# Recognition of an Alistipes DUF3244 protein by a helical minibinder

The target is a DUF3244 domain-containing protein from Alistipes, and the sequence shown may be just one domain of it.

Target sequence: MGQYKYGRRNQKLMTNLIFFGIPASWSLYLAVDYFQGDSSRGFFGLLPPEIRLYAFMSSLAIGIGVAYVGFRSMVKGSQIDGEIRLEAGRLRMDVRYGNRVEPVELEIRELTFVENDDERMRIASPGGEYIFNSSGFVSGDEYQKFRMEMTCEKYKK

Starting minibinder, 83 residues: SSEDLLEVLQELHNALDDAKIDSQSIKDARRQLLKNVEQVGEGADQAAIIRDSLRRIEEALPEFNADDQARLRAIAEKLRALL

This is the structural model for those sequences.
Amino acid sequence: MGQYKYGRRNQKLMTNLIFFGIPASWSLYLAVDYFQGDSSRGFFGLLPPEIRLYAFMSSLAIGIGVAYVGFRSMVKGSQIDGEIRLEAGRLRMDVRYGNRVEPVELEIRELTFVENDDERMRIASPGGEYIFNSSGFVSGDEYQKFRMEMTCEKYKK
Amino acid sequence: SSEDLLEVLQELHNALDDAKIDSQSIKDARRQLLKNVEQVGEGADQAAIIRDSLRRIEEALPEFNADDQARLRAIAEKLRALL
């Protein structure tokens, strides 16, 4: 019976706000300012006329790029966040599906271990694949304990 | 039985980890131990795995304090009983 903490909950939110949300909002503001028909006033009025269009196109591309990276980061975020429990040959954890968090209980013996190395463990079930990165645990030692317990439970009976 | 061997190998892995020794030889021993567990699960020769595990315990023993050595020796006796 083992209990393991996994995930990077609060740091991920702060990172998304700082590196993607704020720059994306600023770029959208600049686009609205440019298209209101008087680019010589407002923010773009601070720039030499000969570079205003170039500056606008660059800021728009950066804003879209940052928003795209931020969106992909949120979609590809860790599915597992919270406590992982191994009890009686079963793996119990909370799994995030978009905005919902649902409890998942898997029979370890029925899982397929797609990857099982020092960096991560990838398991497959009929319900989907789950990835446990070593960096998601409190320490590398915690990951190795989890990895060992999972592997032993897989091959019992 | 293979279940008994797997339980003892897990106990050995936990003993190595709990000792908190930061050495490459212990890290390599833990890595090999996971390979041994997989080999047991795949139906490999259990006696060969037990003998390898016993040899590795004896080779690593000097790096441990007296309490951890006693724990490792107890695990070694469990392994010998499974031969």

The site follows a target helix from D141 to Y155. D141 and K145 lie at one end, M148, T151 and C152 in the middle, and Y155 at the other, followed by the loop residues K156 and K157. Target D118 contributes from a separate loop. The binder faces this surface with its first two helices.

All structures here are modelled, and every effect on binding is a prediction drawn from those models, not a measurement. Each mutant is made from and compared with the baseline, the best design so far.

## 1. L6->K

L6->K ranks far worse than the starting design. In binder helix 1, L6 rests against target Y155 and K156, whereas the lysine mutant cannot be placed reliably. A positive charge is probably unwelcome beside K156.

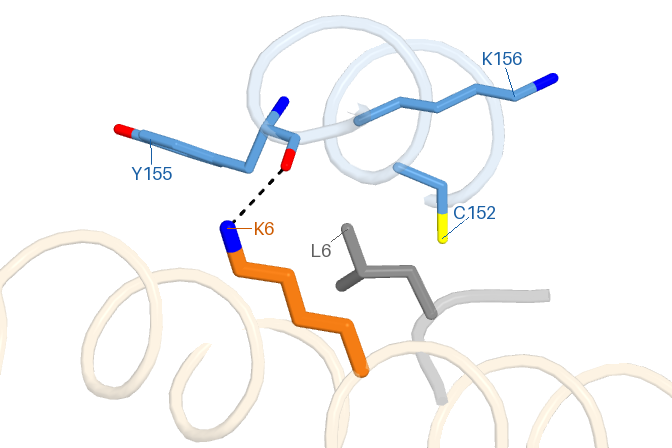
L6->K near target C152, Y155 and K156, with the old side chain gray, the new one orange and target residues blue. The close-ups each come from a single predicted structure, whose polar contacts are dashed; the text counts only contacts that most of the models share.

## 2. R30->Y

R30->Y is a far poorer predicted binder. The arginine, in binder helix 2, forms a salt bridge with target D141. Tyrosine trades that charge for a rigid ring, and either change may explain why no dependable complex emerges.

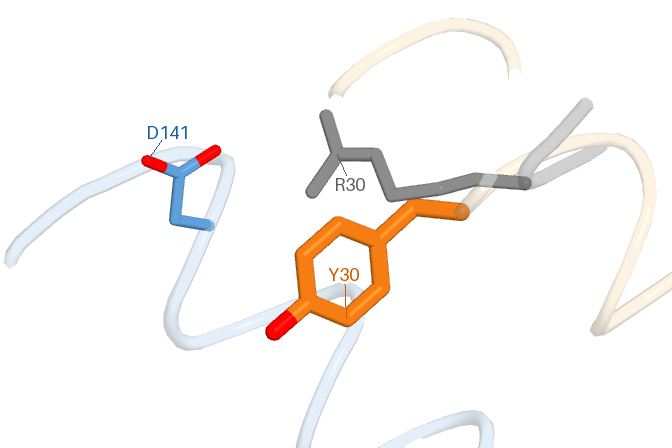
R30->Y near target D141.

## 3. E3->N

E3->N ranks far better and becomes the baseline. Asparagine, near the start of helix 1, keeps the contact with target K156 and the hydrogen bond to the K157 backbone, but no longer packs against K157. Binder E7 gains a salt bridge to K156 and binder Q10 reaches target M148 and E149, while binder L33 leaves M148. The benefit may lie in this wider adjustment.

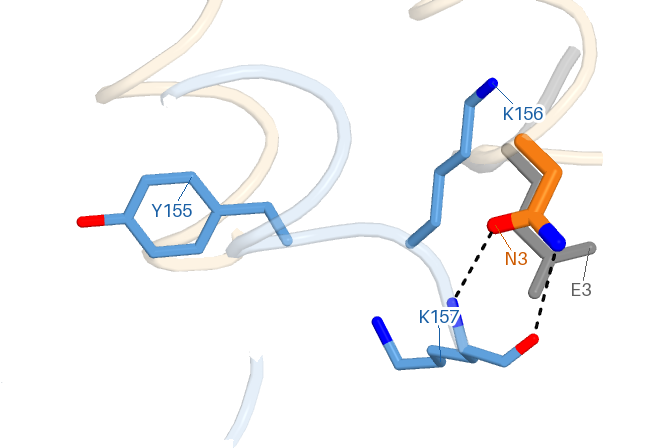
E3->N with target Y155, K156 and K157.

## 4. L6->K

On the new baseline, L6->K again gives far lower predicted affinity. Leucine's packing against target Y155 and K156 gives way to an uncertain binding mode, so binder N3 does not compensate.

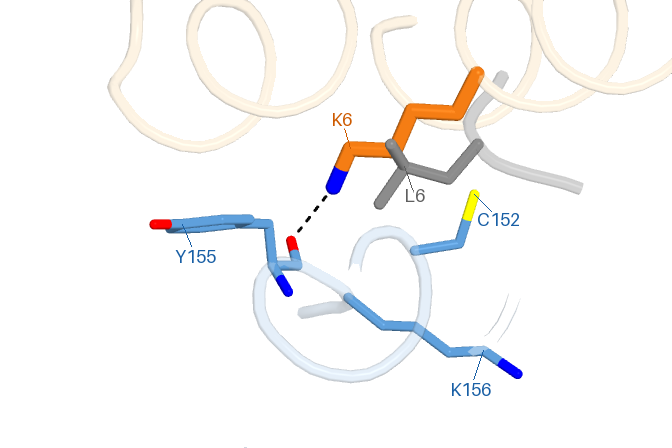
L6->K beside target C152, Y155 and K156.

## 5. G41->V

G41->V ranks far worse. The glycine, in helix 2, only grazes target Y155, and the mutant has no well-defined placement. A branched side chain may crowd a spot where the chains approach closely.

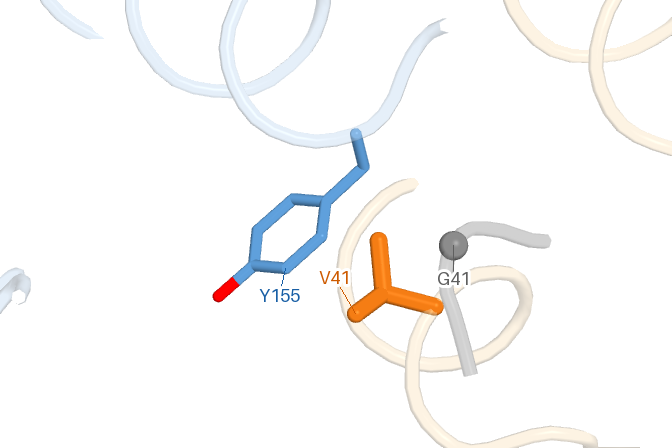
G41->V beside target Y155.

## 6. H13->L

Predicted affinity is far lower with H13->L. The histidine lies in helix 1 against target Q144 and M148, and leucine yields no credible arrangement. A flat, partly polar ring plausibly suits this mixed surface better than a branched hydrocarbon.

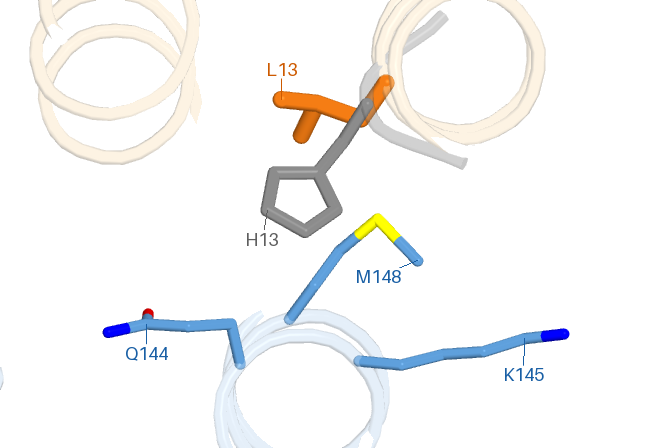
H13->L with target Q144, K145 and M148.

## 7. R31->K/V37->Y

R31->K/V37->Y is a far poorer predicted binder. In helix 2, R31 pairs with target D118, and V37 nestles against target M148, T151 and C152. The mutant cannot be positioned with confidence. Since lysine preserves the charge, crowding by tyrosine is a reasonable suspicion, but neither replacement is tested alone.

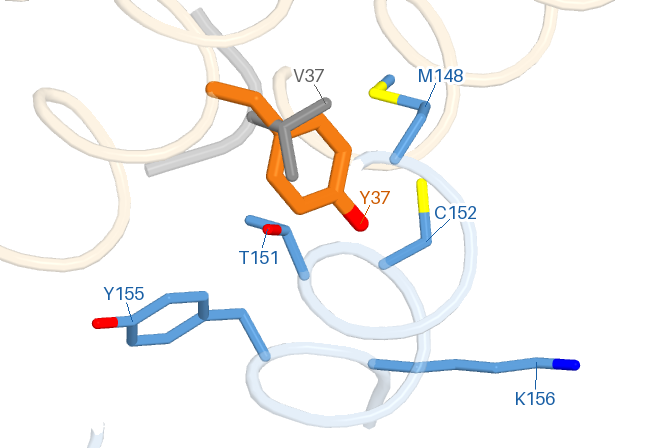
V37->Y with target M148, T151, C152, Y155 and K156.

## 8. Q10->L/N14->Q

Q10->L/N14->Q ranks about level with the baseline and is not kept. In helix 1, leucine covers target M148, E149 and C152 as glutamine does, while the glancing contact at position 14 moves from target K145 to E149. Binder H13 and D17 lose their packing with target Q144 and D141 respectively, and binder D18 loses its salt bridge to K145, at little apparent net cost.

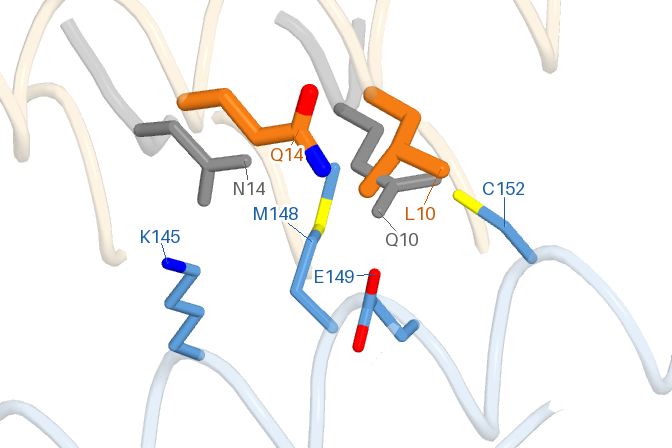
Q10->L/N14->Q with target K145, M148, E149 and C152.

## 9. L6->R

L6->R ranks far worse. Like lysine, arginine leaves the complex unresolved, reinforcing the inference that the surface formed by target Y155 and K156 prefers a nonpolar partner to a cation.

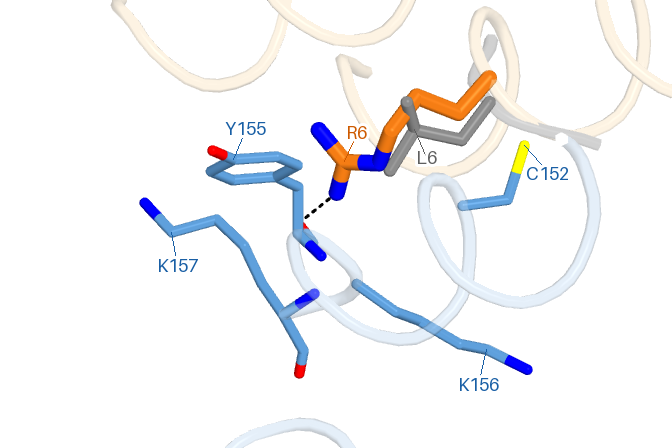
L6->R near target C152, Y155, K156 and K157.

## 10. R30->D

R30->D has lower predicted affinity. The salt bridge to target D141 disappears, and aspartate finds no lasting partner. Binder D17 also loses its packing with D141, although binder L33 returns to target M148. The penalty is smaller than with neutral tyrosine, so charge alone cannot explain this position.

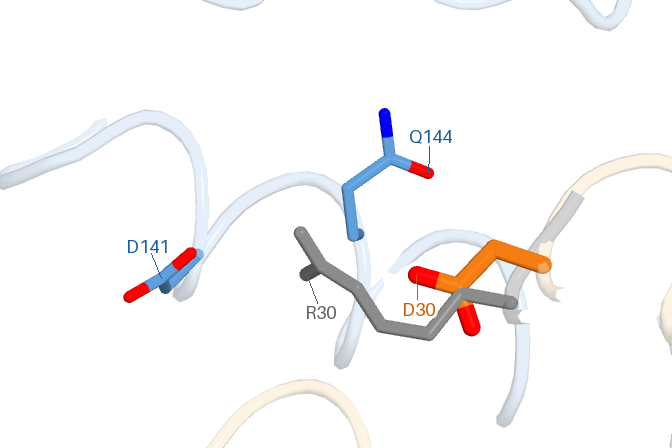
R30->D near target D141 and Q144.

## 11. R30->V/L34->I

R30->V/L34->I is a far poorer predicted binder. In the baseline, R30 pairs with target D141 and L34, one turn along helix 2, leans on target R147 and M148. The mutant has no trustworthy placement. Valine cannot form the salt bridge, but this pair does not separate that loss from the effect of isoleucine.

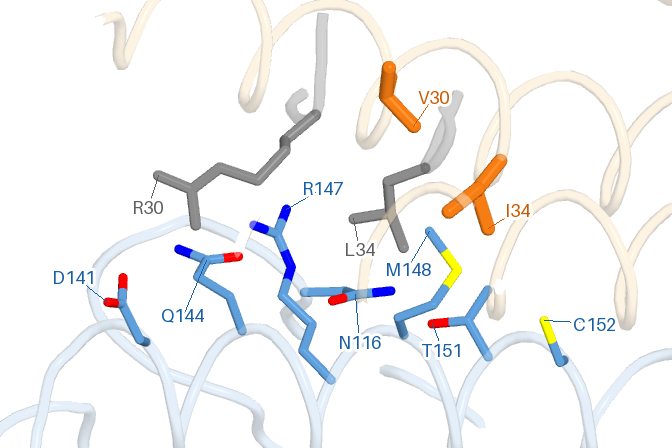
R30->V/L34->I laid onto the baseline's pose, with target residues including D141, Q144, R147 and M148.

## 12. L34->F/E38->L

Predicted affinity is essentially unchanged with L34->F/E38->L, and the baseline stays. Phenylalanine retains target R147 and M148 and adds N116 and T151, while leucine turns a marginal contact with target Y155 into packing. Binder L6 and N14 gain target C152 and K145 respectively. These gains may be offset as binder R31 loses its salt bridge to target D118 and binder D17 its packing with target D141 and K145.

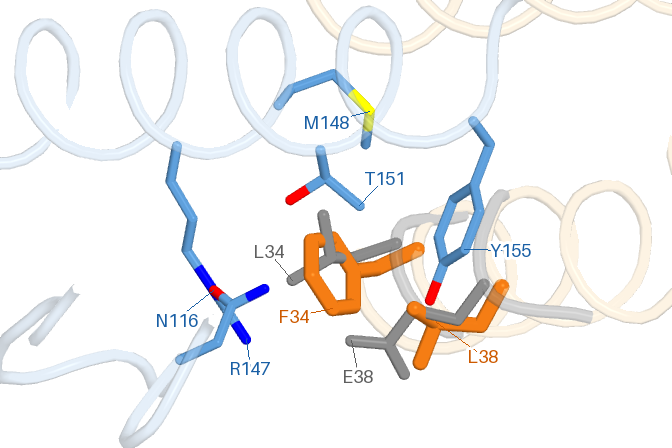
L34->F/E38->L with target N116, R147, M148, T151 and Y155.

## 13. S2->W/D18->E

S2->W/D18->E ranks worse. At the tip of helix 1, serine only brushes target K157, whereas tryptophan lies against it and hydrogen-bonds to the backbone of target Y155. Glutamate preserves the salt bridge from position 18 to target K145. The contacts do not explain the decline.

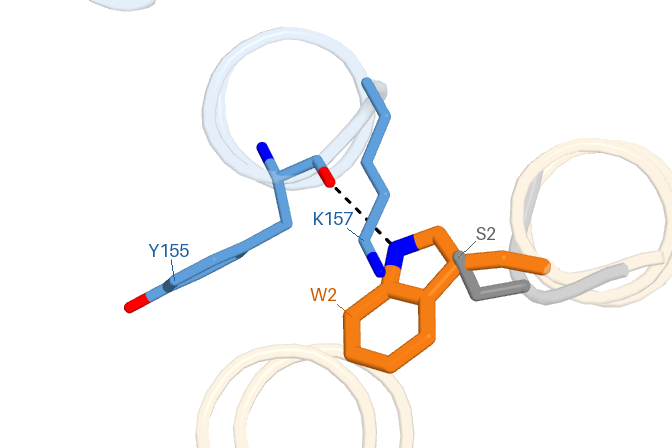
S2->W beside target Y155 and K157.

## 14. L6->I/E7->D

L6->I/E7->D is a better predicted binder, and both replacements are carried forward. Isoleucine keeps target Y155 and K156 and adds C152, while the shorter aspartate maintains the salt bridge to K156. Binder Q10 and D17 lose their packing with target E149 and K145 respectively. The same chemistry in new shapes may fit more closely, though the credit cannot be divided.

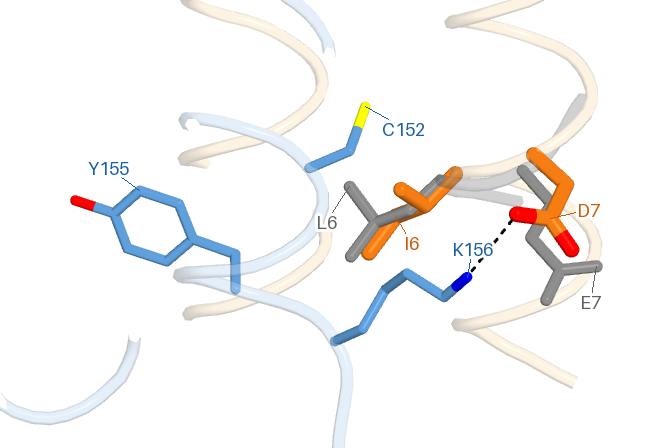
L6->I/E7->D with target C152, Y155 and K156.

## 15. K20->Y

K20->Y ranks about the same and is not retained. The lysine, in a binder loop, forms a salt bridge with target D141, while tyrosine makes no persistent contact. This ion pair appears dispensable, perhaps because it is exposed to water.

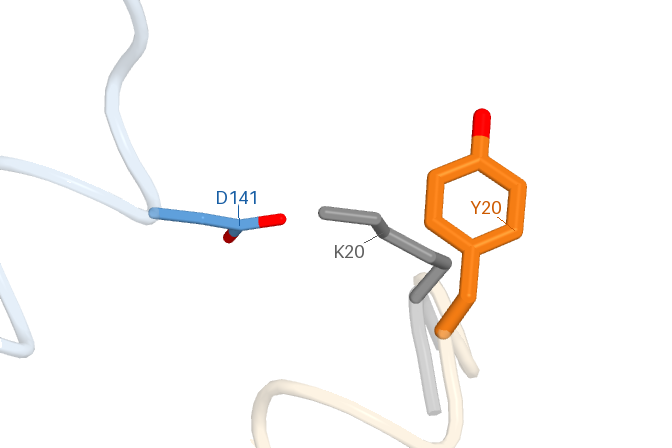
K20->Y near target D141.

## 16. I6->K/R30->L

With I6->K/R30->L, predicted affinity is far lower. Binder I6 sits against target C152, Y155 and K156, while binder R30 by now only skims target Q144. No reliable complex results. Given its earlier results, lysine at position 6 could suffice to explain the fall, leaving the share of leucine unknown.

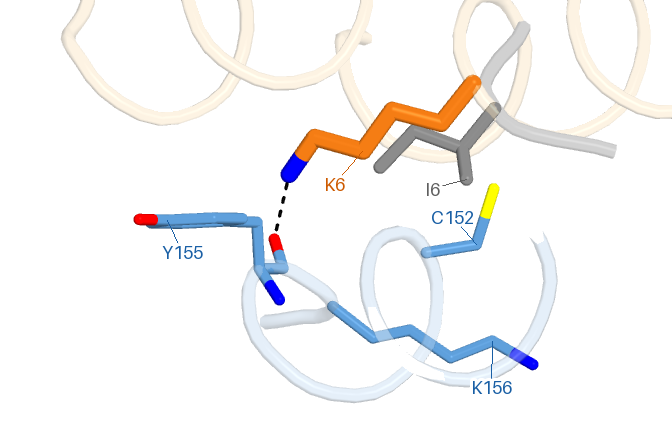
I6->K with target C152, Y155 and K156.

## 17. D17->V

D17->V ranks better and becomes the baseline. In helix 1, aspartate holds a negative charge close to target D141. Valine instead packs against D141 and K145, and binder N14 also gains contact with K145. Relief of repulsion, together with added packing, is the likely cause.

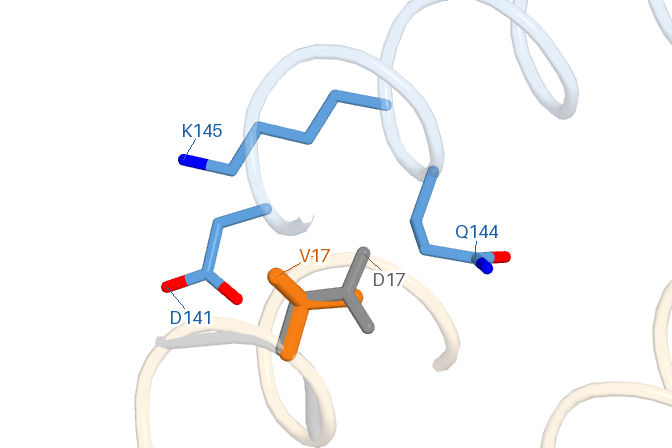
D17->V with target D141, Q144 and K145.

## 18. N3->E

N3->E is a comparable predicted binder, so asparagine stays. Glutamate keeps the contact with target K156 but lacks the hydrogen bond to the K157 backbone. The large earlier advantage of asparagine seems to depend on its surroundings, which now include binder I6 and D7.

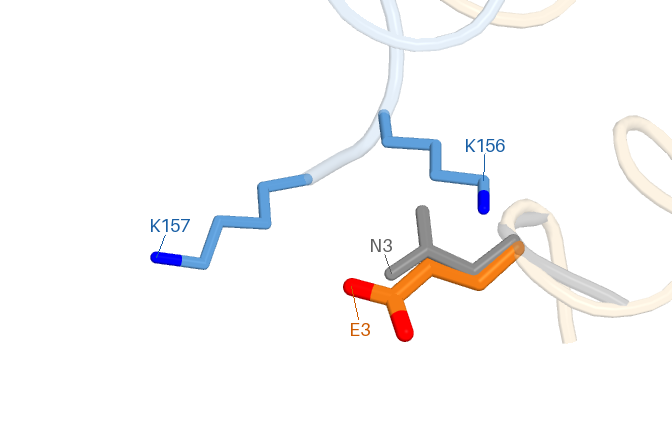
N3->E beside target K156 and K157.

## 19. L34->I

L34->I leaves the ranking much the same and is not adopted. Isoleucine holds target R147 and M148 but loses T151. Binder R30 gains a hydrogen bond to target Q144, and binder V37 loses target Y155. This tolerance points to R30->V as the main liability in mutant 11, although the baselines differ.

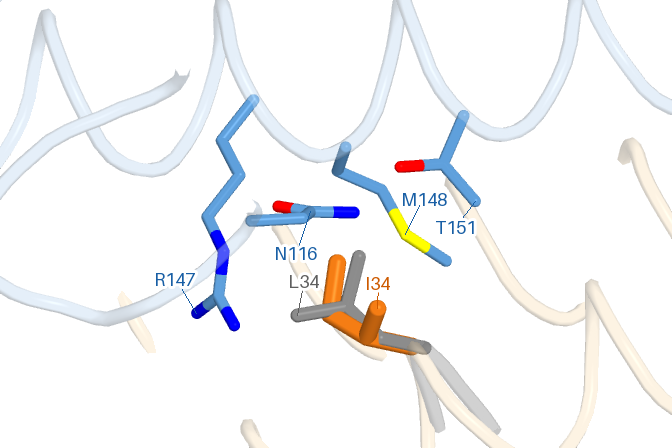
L34->I with target N116, R147, M148 and T151.

## The final design and the preferences of the site

The best design is mutant 17, which carries E3->N/L6->I/E7->D/D17->V. It ranks far better than the start, and its interface is predicted with confidence.

Final sequence: SSNDLIDVLQELHNALVDAKIDSQSIKDARRQLLKNVEQVGEGADQAAIIRDSLRRIEEALPEFNADDQARLRAIAEKLRALL

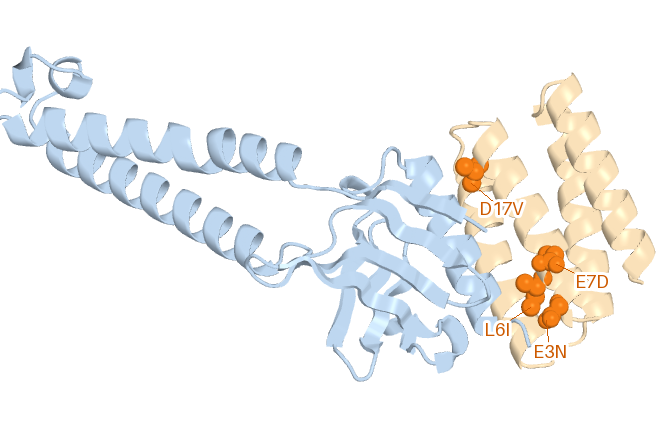
The whole final complex, with the target pale blue, the binder pale orange and side chains that differ from the start as orange spheres.

The predictions favor a binder that covers the target helix with I6, Q10, H13, L34 and V37. Position 6 calls for an aliphatic side chain against target C152, Y155 and K156, and position 13 prefers histidine to leucine beside target Q144 and M148. Position 34 accepts several hydrophobic shapes, and position 10 tolerates leucine in the pair tested. Glycine is best left at 41 and, less certainly, valine at 37.

Around this core, the favored pattern is asparagine at 3, though glutamate can match it, acids at 7 and 18 facing target K156 and K145, and a small nonpolar residue at 17. Binder R31 pairs with target D118, and R30 is worth keeping although its salt bridge does not persist. The predictions argue against a positive charge at 6, a negative charge at 17, added bulk at 41, and tyrosine or aspartate at 30.